# Side-chain replacements in a minibinder against a YCII-related protein

The starting design is a 75-residue minibinder with three helices, and it finds no confidently predicted position on its target, a YCII-related domain-containing protein from Hyphomonadaceae.

Target sequence: MAFELLIYPPDGADMDSAMRKRLKNWLDDLRAQDLLIFAGPLYPAGAANYVHRDSGSPQIEEGPVSNETHVVSGTEYVRCKTMEEALELASRHPALELSNTRIEVREVWGLFEDDQA

Starting binder sequence: GPTVEEQIAETRRAIERILRRLGIDPAEFGIPGKYSLYDVLAKDDEGNEEDVDEFFRLLRELQELYRELWRLRQQ

Predicted complex (target, then binder):
């Protein structure tokens, strides 16, 4: 099965040299075990746009859908057999060293890849 | 003085210059199978720590600029 880790760091989170090394080591460990499917860091939430439709034509709005204190900054897709394994993996994520970081773990149903190679 | 939008554009260009100094083509950065943030992280161990520090400093500056832009557009 696959699980998506949605990373919600605190506002103004700092990626200093020590954090960068821990993140690379964590990613290296996942890759060595063939547990990492995909990692996608995102531009800051202020660069976001969203689309919605209440009625009529779709509307485009500037900014993220939510202006709450936690906005997603990246995603990671991992191979785990169970939610328990995914939670254990997420609990070791270096981003948790930042105060008030949250990681939402969601089971992925039918992950689709466009494999052209 | 420059607008927030102009500062964002300049900061984005500065990020592209750092990527080139690290040997990463900005046009291929973030494309699956090409270059990603992982490739920047790997440069720390190859004697490029100052450029990698600058890359992440510029990303934080970009975050602050986009947050300011968002704040201004809420008024």
């Amino acid at each position: 099965m696959a699980f998506e880790l949605l990373i919600y760091p605190p506002d103004g989170a700092d990626m200093d040299s020590a954090m960068r090394k821990r993140l690379k080591n964590w990613l290296d460990d996942l890759r060595a075990q063939d547990l990492l499917i995909f990692a996608g860091p995102l531009y800051p939430a202020g660069a976001a746009n969203y689309v919605h439709r209440d009625s009529g034509s779709p509307q485009i709005e500037e900014g993220p859908v939510s202006n709450e204190t936690h906005v997603v900054s990246g995603t990671e897709y991992v191979r785990c057999k169970t939610m328990e394994e995914a939670l254990e993996l997420a609990s070791r994520h270096p981003a948790l060293e930042l105060s008030n970081t949250r990681i939402e773990v969601r089971e992925v149903w039918g992950l689709f890849e466009d494999d052209q190679a | 003085g420059p607008t927030v939008e102009e500062q964002i554009a300049e900061t984005r260009r500065a990020i592209e210059r750092i990527l080139r100094r690290l040997g990463i083509d900005p046009a291929e950065f973030g494309i699956p199978g090409k270059y990603s943030l992982y490739d920047v992280l790997a440069k720390d161990d190859e004697g490029n720590e100052e450029d990698v520090d600058e890359f992440f400093r510029l990303l934080r500056e970009l975050q602050e600029l986009y947050r300011e832009l968002w704040r201004l557009r809420q008024q």

None of these binders has been made or assayed; structures and binding effects alike are predictions. Each variant introduces replacements into the best binder so far, called the incumbent, and is compared with it.

## 1. Y38Q and F56H

Together, Y38Q and F56H are predicted to be harmful. They exchange aromatic side chains in binder helices 2 and 3 for smaller, more polar ones. Neither this variant nor the starting design docks reliably, so contacts cannot explain the difference. The starting design remains the incumbent.

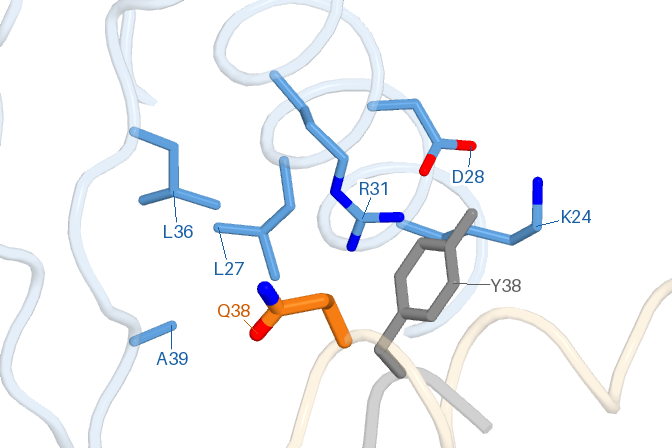
Y38Q, with the old side chain in gray, the new one in orange, and target K24, L27, D28, R31, L36 and A39 in blue. Only one of the repeated predictions is pictured each time, with dashes for its possible hydrogen bonds; the text follows the consensus of the predictions, so the two can differ.

## 2. A42S and D44M

With A42S and D44M, the modelled interaction is essentially unchanged. In binder helix 2, S42 grazes target K24, while M44 lies against target R20 and K24. Methionine can cover the hydrocarbon stems of such basic residues, but here the pair brings no evident advantage and is not kept.

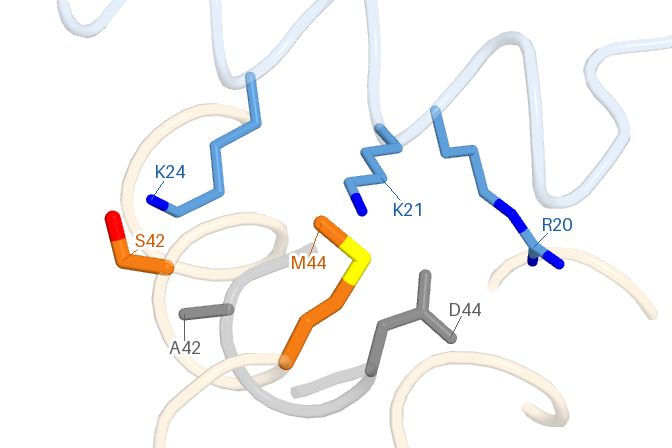
D44M and A42S beside target R20, K21 and K24.

## 3. Q63M and R73K

The variant carrying Q63M and R73K underperforms in silico. Both replacements lie in helix 3, one removing a polar amide and the other keeping a positive charge on a different group. The binder's placement remains uncertain, leaving no structural explanation, and both are discarded.

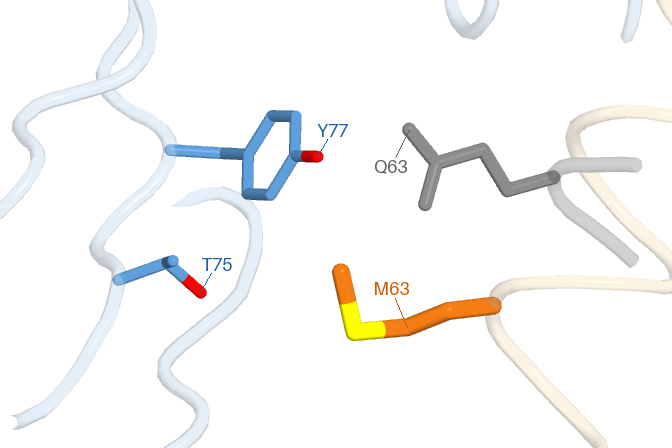
Q63M near target T75 and Y77, with the old binder laid onto the new pose.

## 4. L41F and L62F

L41F with L62F is inferior by the score. Leucines in helices 2 and 3 become bulkier aromatic residues, but without a dependable pose before or after, the decline cannot be traced to any contact. The starting design stands.

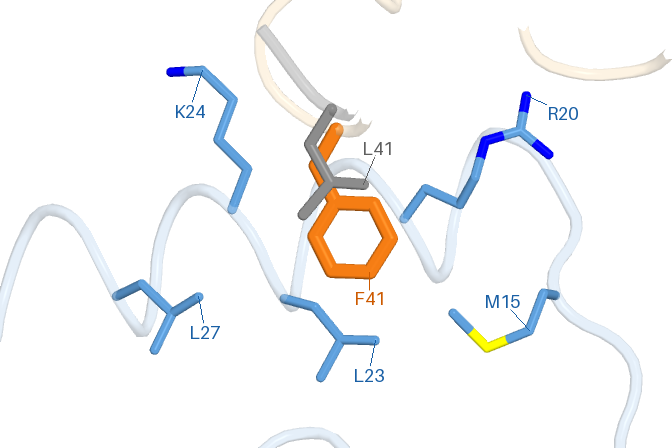
L41F among target M15, R20, L23, K24 and L27.

## 5. S36G and L59Y

The design with S36G and L59Y is expected to be a far stronger binder, and it becomes the incumbent. A defined interface now appears. Binder Y59, in helix 3, hydrogen-bonds to the backbone of target L42 and rests against target Y43 and P44. Binder G36, in the loop before helix 2, lightly brushes target F38, A39 and P41.

Tyrosine suits a target loop that offers both ring surfaces and an accessible backbone, while glycine may let the binder's own loop approach closely or bend more freely. Their separate contributions are unknown.

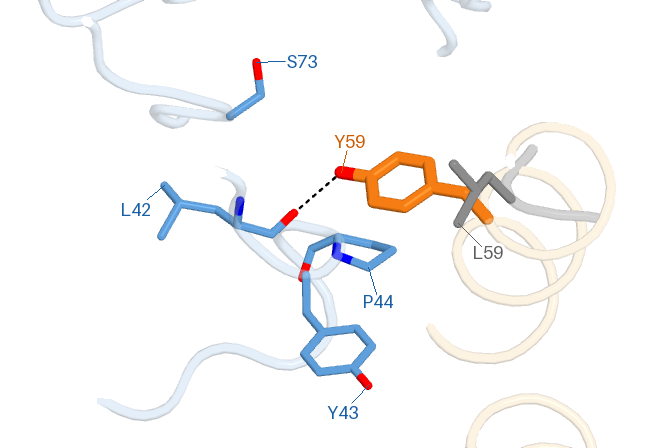
L59Y with target L42, Y43, P44 and S73.

## 6. F56L and R73K

After F56L and R73K, the modelled interaction gets much weaker. In the incumbent, binder F56 lies against target M15 and R20, and binder R73 forms a salt bridge with target E62. The variant loses its reliable placement and is dropped. Leucine preserves hydrophobicity and lysine preserves charge, which suggests that the flat ring, the guanidinium geometry, or both matter.

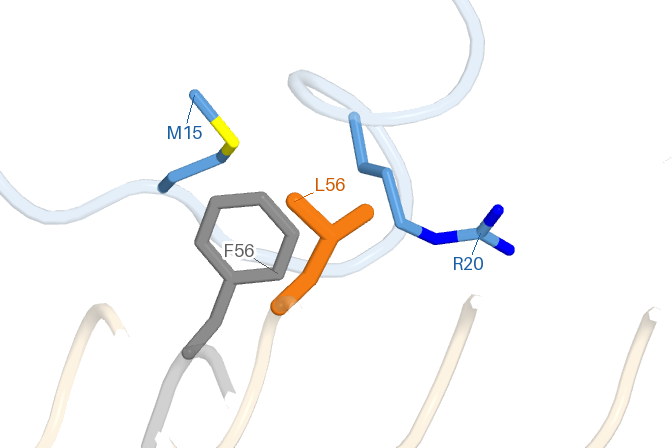
F56L next to target M15 and R20.

## 7. I15V and L41F

Combining I15V with L41F is predicted to be very harmful. Shortening binder I15, in helix 1, removes a glancing contact with target Y43. Binder F41 retains the leucine's contacts with target R20, L23 and K24 and also reaches L27, while binder L37 gains contact with target P41. These additions do not explain the decline, although the larger ring may fit awkwardly against the target helix. Neither replacement is retained.

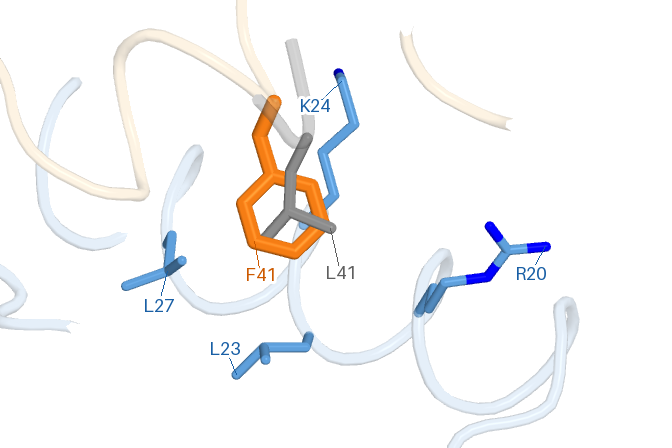
L41F alongside target R20, L23, K24 and L27.

## 8. D44M and Y66F

The pair D44M and Y66F is predicted to be harmless, but no improvement. Binder D44 has no persistent partner, whereas M44 reaches target K21 and K24. Binder F66 covers target G46 and A47 as the tyrosine does, suggesting that this contact needs no hydroxyl. The incumbent is unchanged.

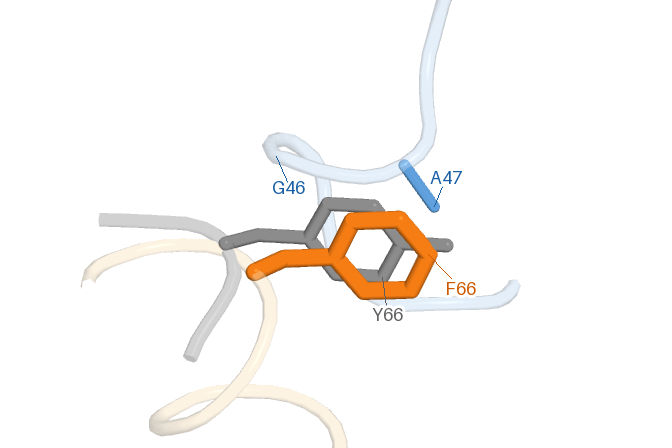
Y66F with target G46 and A47.

## 9. L41V and R60L

With L41V and R60L, the design underperforms badly in silico and is set aside. Binder L41 sits against target R20, L23 and K24 in the incumbent, and binder R60 pairs with target D14. The variant has no trustworthy pose. Valine has less reach and leucine cannot form a salt bridge, so either replacement could be responsible.

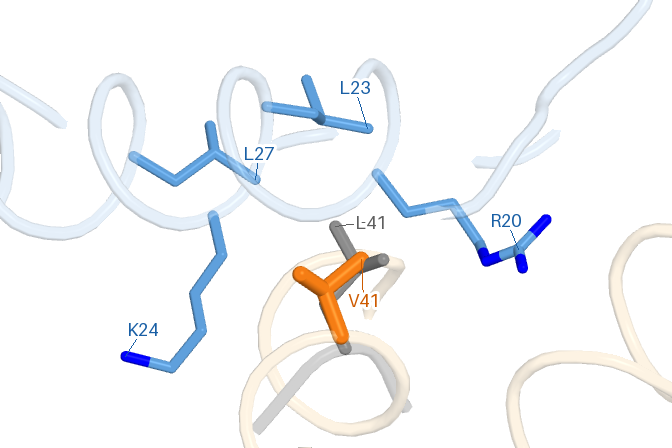
L41V near target R20, L23, K24 and L27.

## 10. F56S and R73H

F56S and R73H yield what is expected to be a much weaker binder. Serine offers little of the surface that binder F56 presents to target M15 and R20. Histidine, shorter than arginine and mostly neutral, is a poor partner for target E62. Either loss might explain why docking becomes uncertain, and the incumbent stays.

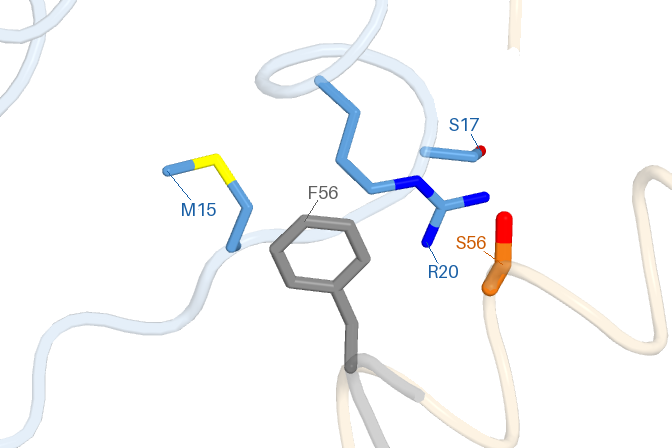
F56S with target M15, S17 and R20, the variant being laid onto the earlier design's pose.

## 11. P32A and L62F

The variant with P32A and L62F is far inferior by the score. In the incumbent, binder loop residue P32 meets target F38, and binder L62 meets target Y43 and P44. The variant no longer settles convincingly on the target and is rejected. Alanine may loosen the loop, or phenylalanine may crowd the patch shared with binder Y59.

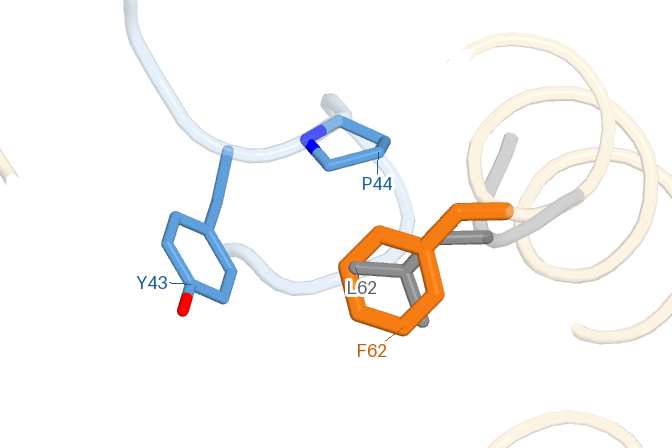
L62F beside target Y43 and P44.

## 12. D44Y and D53E

With D44Y and D53E, the modelled interaction gets stronger, and both are carried forward. Unlike the unengaged aspartate, binder Y44 lies along target R20, K21 and K24 and hydrogen-bonds to R20. Binder E53, in helix 3, keeps the salt bridge to target R20 and adds a hydrogen bond to target S17, plausibly through its extra reach. Elsewhere, binder E49 gains a salt bridge with target K21, while binder F56 loses contact with target M15.

Since variants with methionine at binder position 44 bring no gain, packing there seems insufficient by itself. The benefit may come from the tyrosine's ring and hydroxyl, the glutamate, or both.

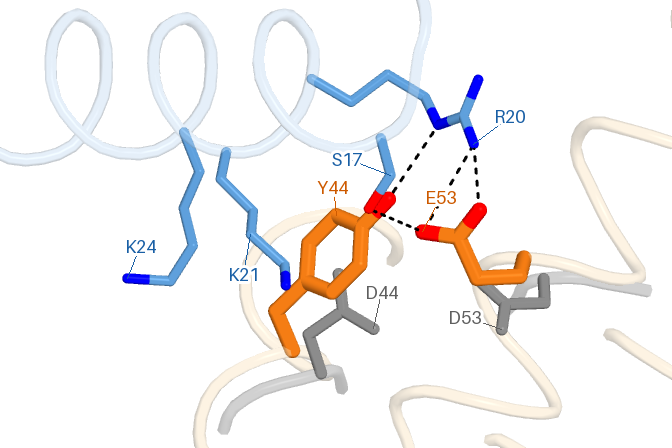
D44Y and D53E with target S17, R20, K21 and K24.

## 13. Q63D and W70R

The design bearing Q63D and W70R outperforms the incumbent in silico and replaces it. Both helix 3 positions keep their neighbours: target P44 for binder D63, and target E62 and G63 for binder R70. Each new residue also hydrogen-bonds to the backbone of target G46, against which binder R67 now rests. Glycine leaves its backbone accessible, and an aspartate acceptor and an arginine donor plausibly complement it, though neither can be credited alone.

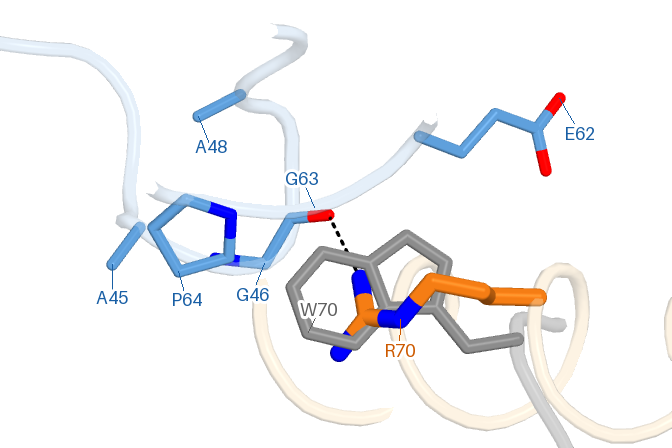
W70R among target A45, G46, A48, E62, G63 and P64.

## 14. A42M and Q74R

A42M and Q74R leave the design about level by the score. Binder M42 only skims target K24, as alanine does, and binder position 74, near the chain's end, makes no lasting contact with either side chain. Both sites appear peripheral, and the replacements are not adopted.

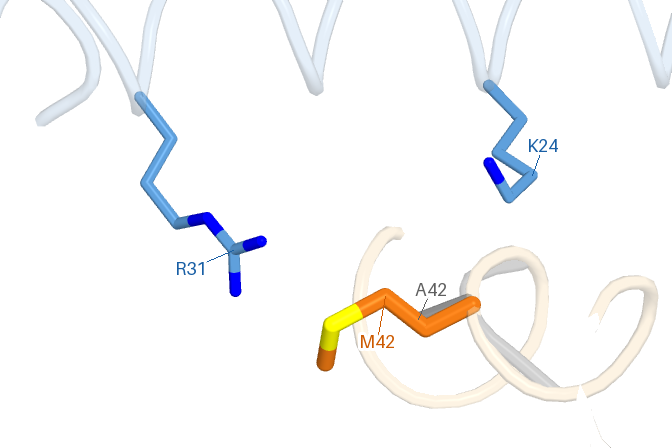
A42M near target K24 and R31.

## 15. G30S and D45P

Introducing G30S and D45P is predicted to be severely harmful. Binder loop residue 30 keeps a faint contact with target P41 but loses one with target F38. Binder D45, although close to the like-charged target D28, leans on target K24 and forms a salt bridge with it, whereas proline makes no stable contact.

Binder L37 and Y38 also lose their packing with target A39 and L36, respectively, and binder E53 loses its hydrogen bond to target S17. Such scattered losses would fit a distortion of helix 2 by proline, though the serine may contribute. The incumbent holds.

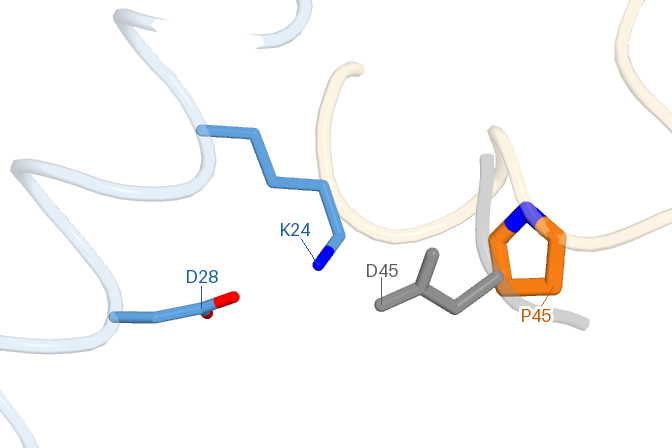
D45P with target K24 and D28.

## 16. G36L and L62V

G36L plus L62V underperforms by a wide margin in silico and is not kept. Binder L36 loses the glycine's light contacts with target F38, A39 and P41, while binder V62 still reaches target Y43 but no longer P44. Binder R12, F29 and P32 part from target Y43, P41 and F38, respectively. New contacts join binder L37, Y38 and Y44 to target P41, K24 and S17, in that order. This exchange suggests that the binder shifts, perhaps through added bulk in its loop or reduced reach from helix 3.

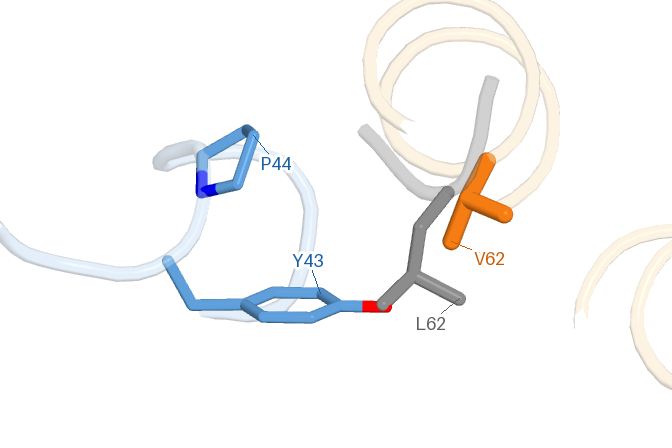
L62V next to target Y43 and P44.

## 17. Y38K and R67I

Under Y38K and R67I, the modelled interaction gets far weaker. Binder Y38 nestles among target L27, D28, R31 and L36 in the incumbent and hydrogen-bonds to D28. Binder R67 forms a salt bridge with target D11 and touches target G46. Lysine gives up the ring and could repel target R31, while isoleucine removes the charge. Either could account for the variant's uncertain placement, and both are discarded.

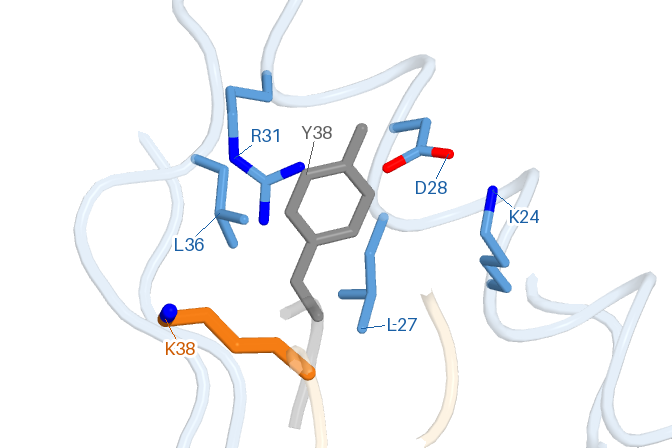
Y38K among target K24, L27, D28, R31 and L36.

## The final design and what the target favors

The best design is variant 13, which carries S36G, D44Y, D53E, L59Y, Q63D and W70R. Its interface is confidently predicted, and it is expected to be a far stronger binder than the starting design.

Final binder sequence: GPTVEEQIAETRRAIERILRRLGIDPAEFGIPGKYGLYDVLAKYDEGNEEDVEEFFRLYRELDELYRELRRLRQQ

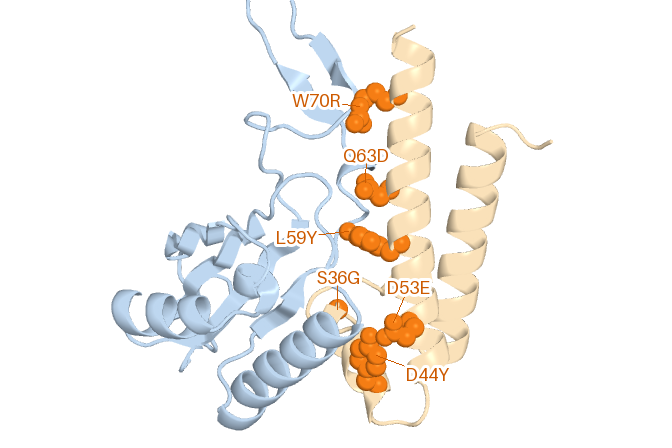
The whole final complex, with the target in pale blue, the binder in pale orange, and side chains that differ from the start as orange spheres.

Because replacements come in pairs, preferences at single positions are inferences. Along the target helix running through R20 to R31, the predictions favor binder side chains that combine packing with hydrogen bonding, namely Y38 and Y44, together with the nonpolar L41 and F56. Acidic binder residues D45, E49 and E53 complement target K24, K21 and R20, respectively.

Along target F38 to A47, they favor close approach and hydrogen bonds to the backbone. The binder loop retains P32 and a small G36, beside the backbone bond from binder L37 to target A39. Binder Y59 bonds to target L42, binder D63 and R70 bond to target G46, and binder L62 and an aromatic ring at position 66 supply packing. Binder arginines 60, 67 and 73 meet the acidic target residues D14, D11 and E62.

The predictions disfavor variants that enlarge or shrink binder leucines 41 and 62, replace the rings at 38 and 56, give up those arginines, add bulk at 36, or put proline at 45. Binder positions 42 and 74 appear tolerant. Overall, they favor well-sized nonpolar groups and matched polar partners over contact added for its own sake.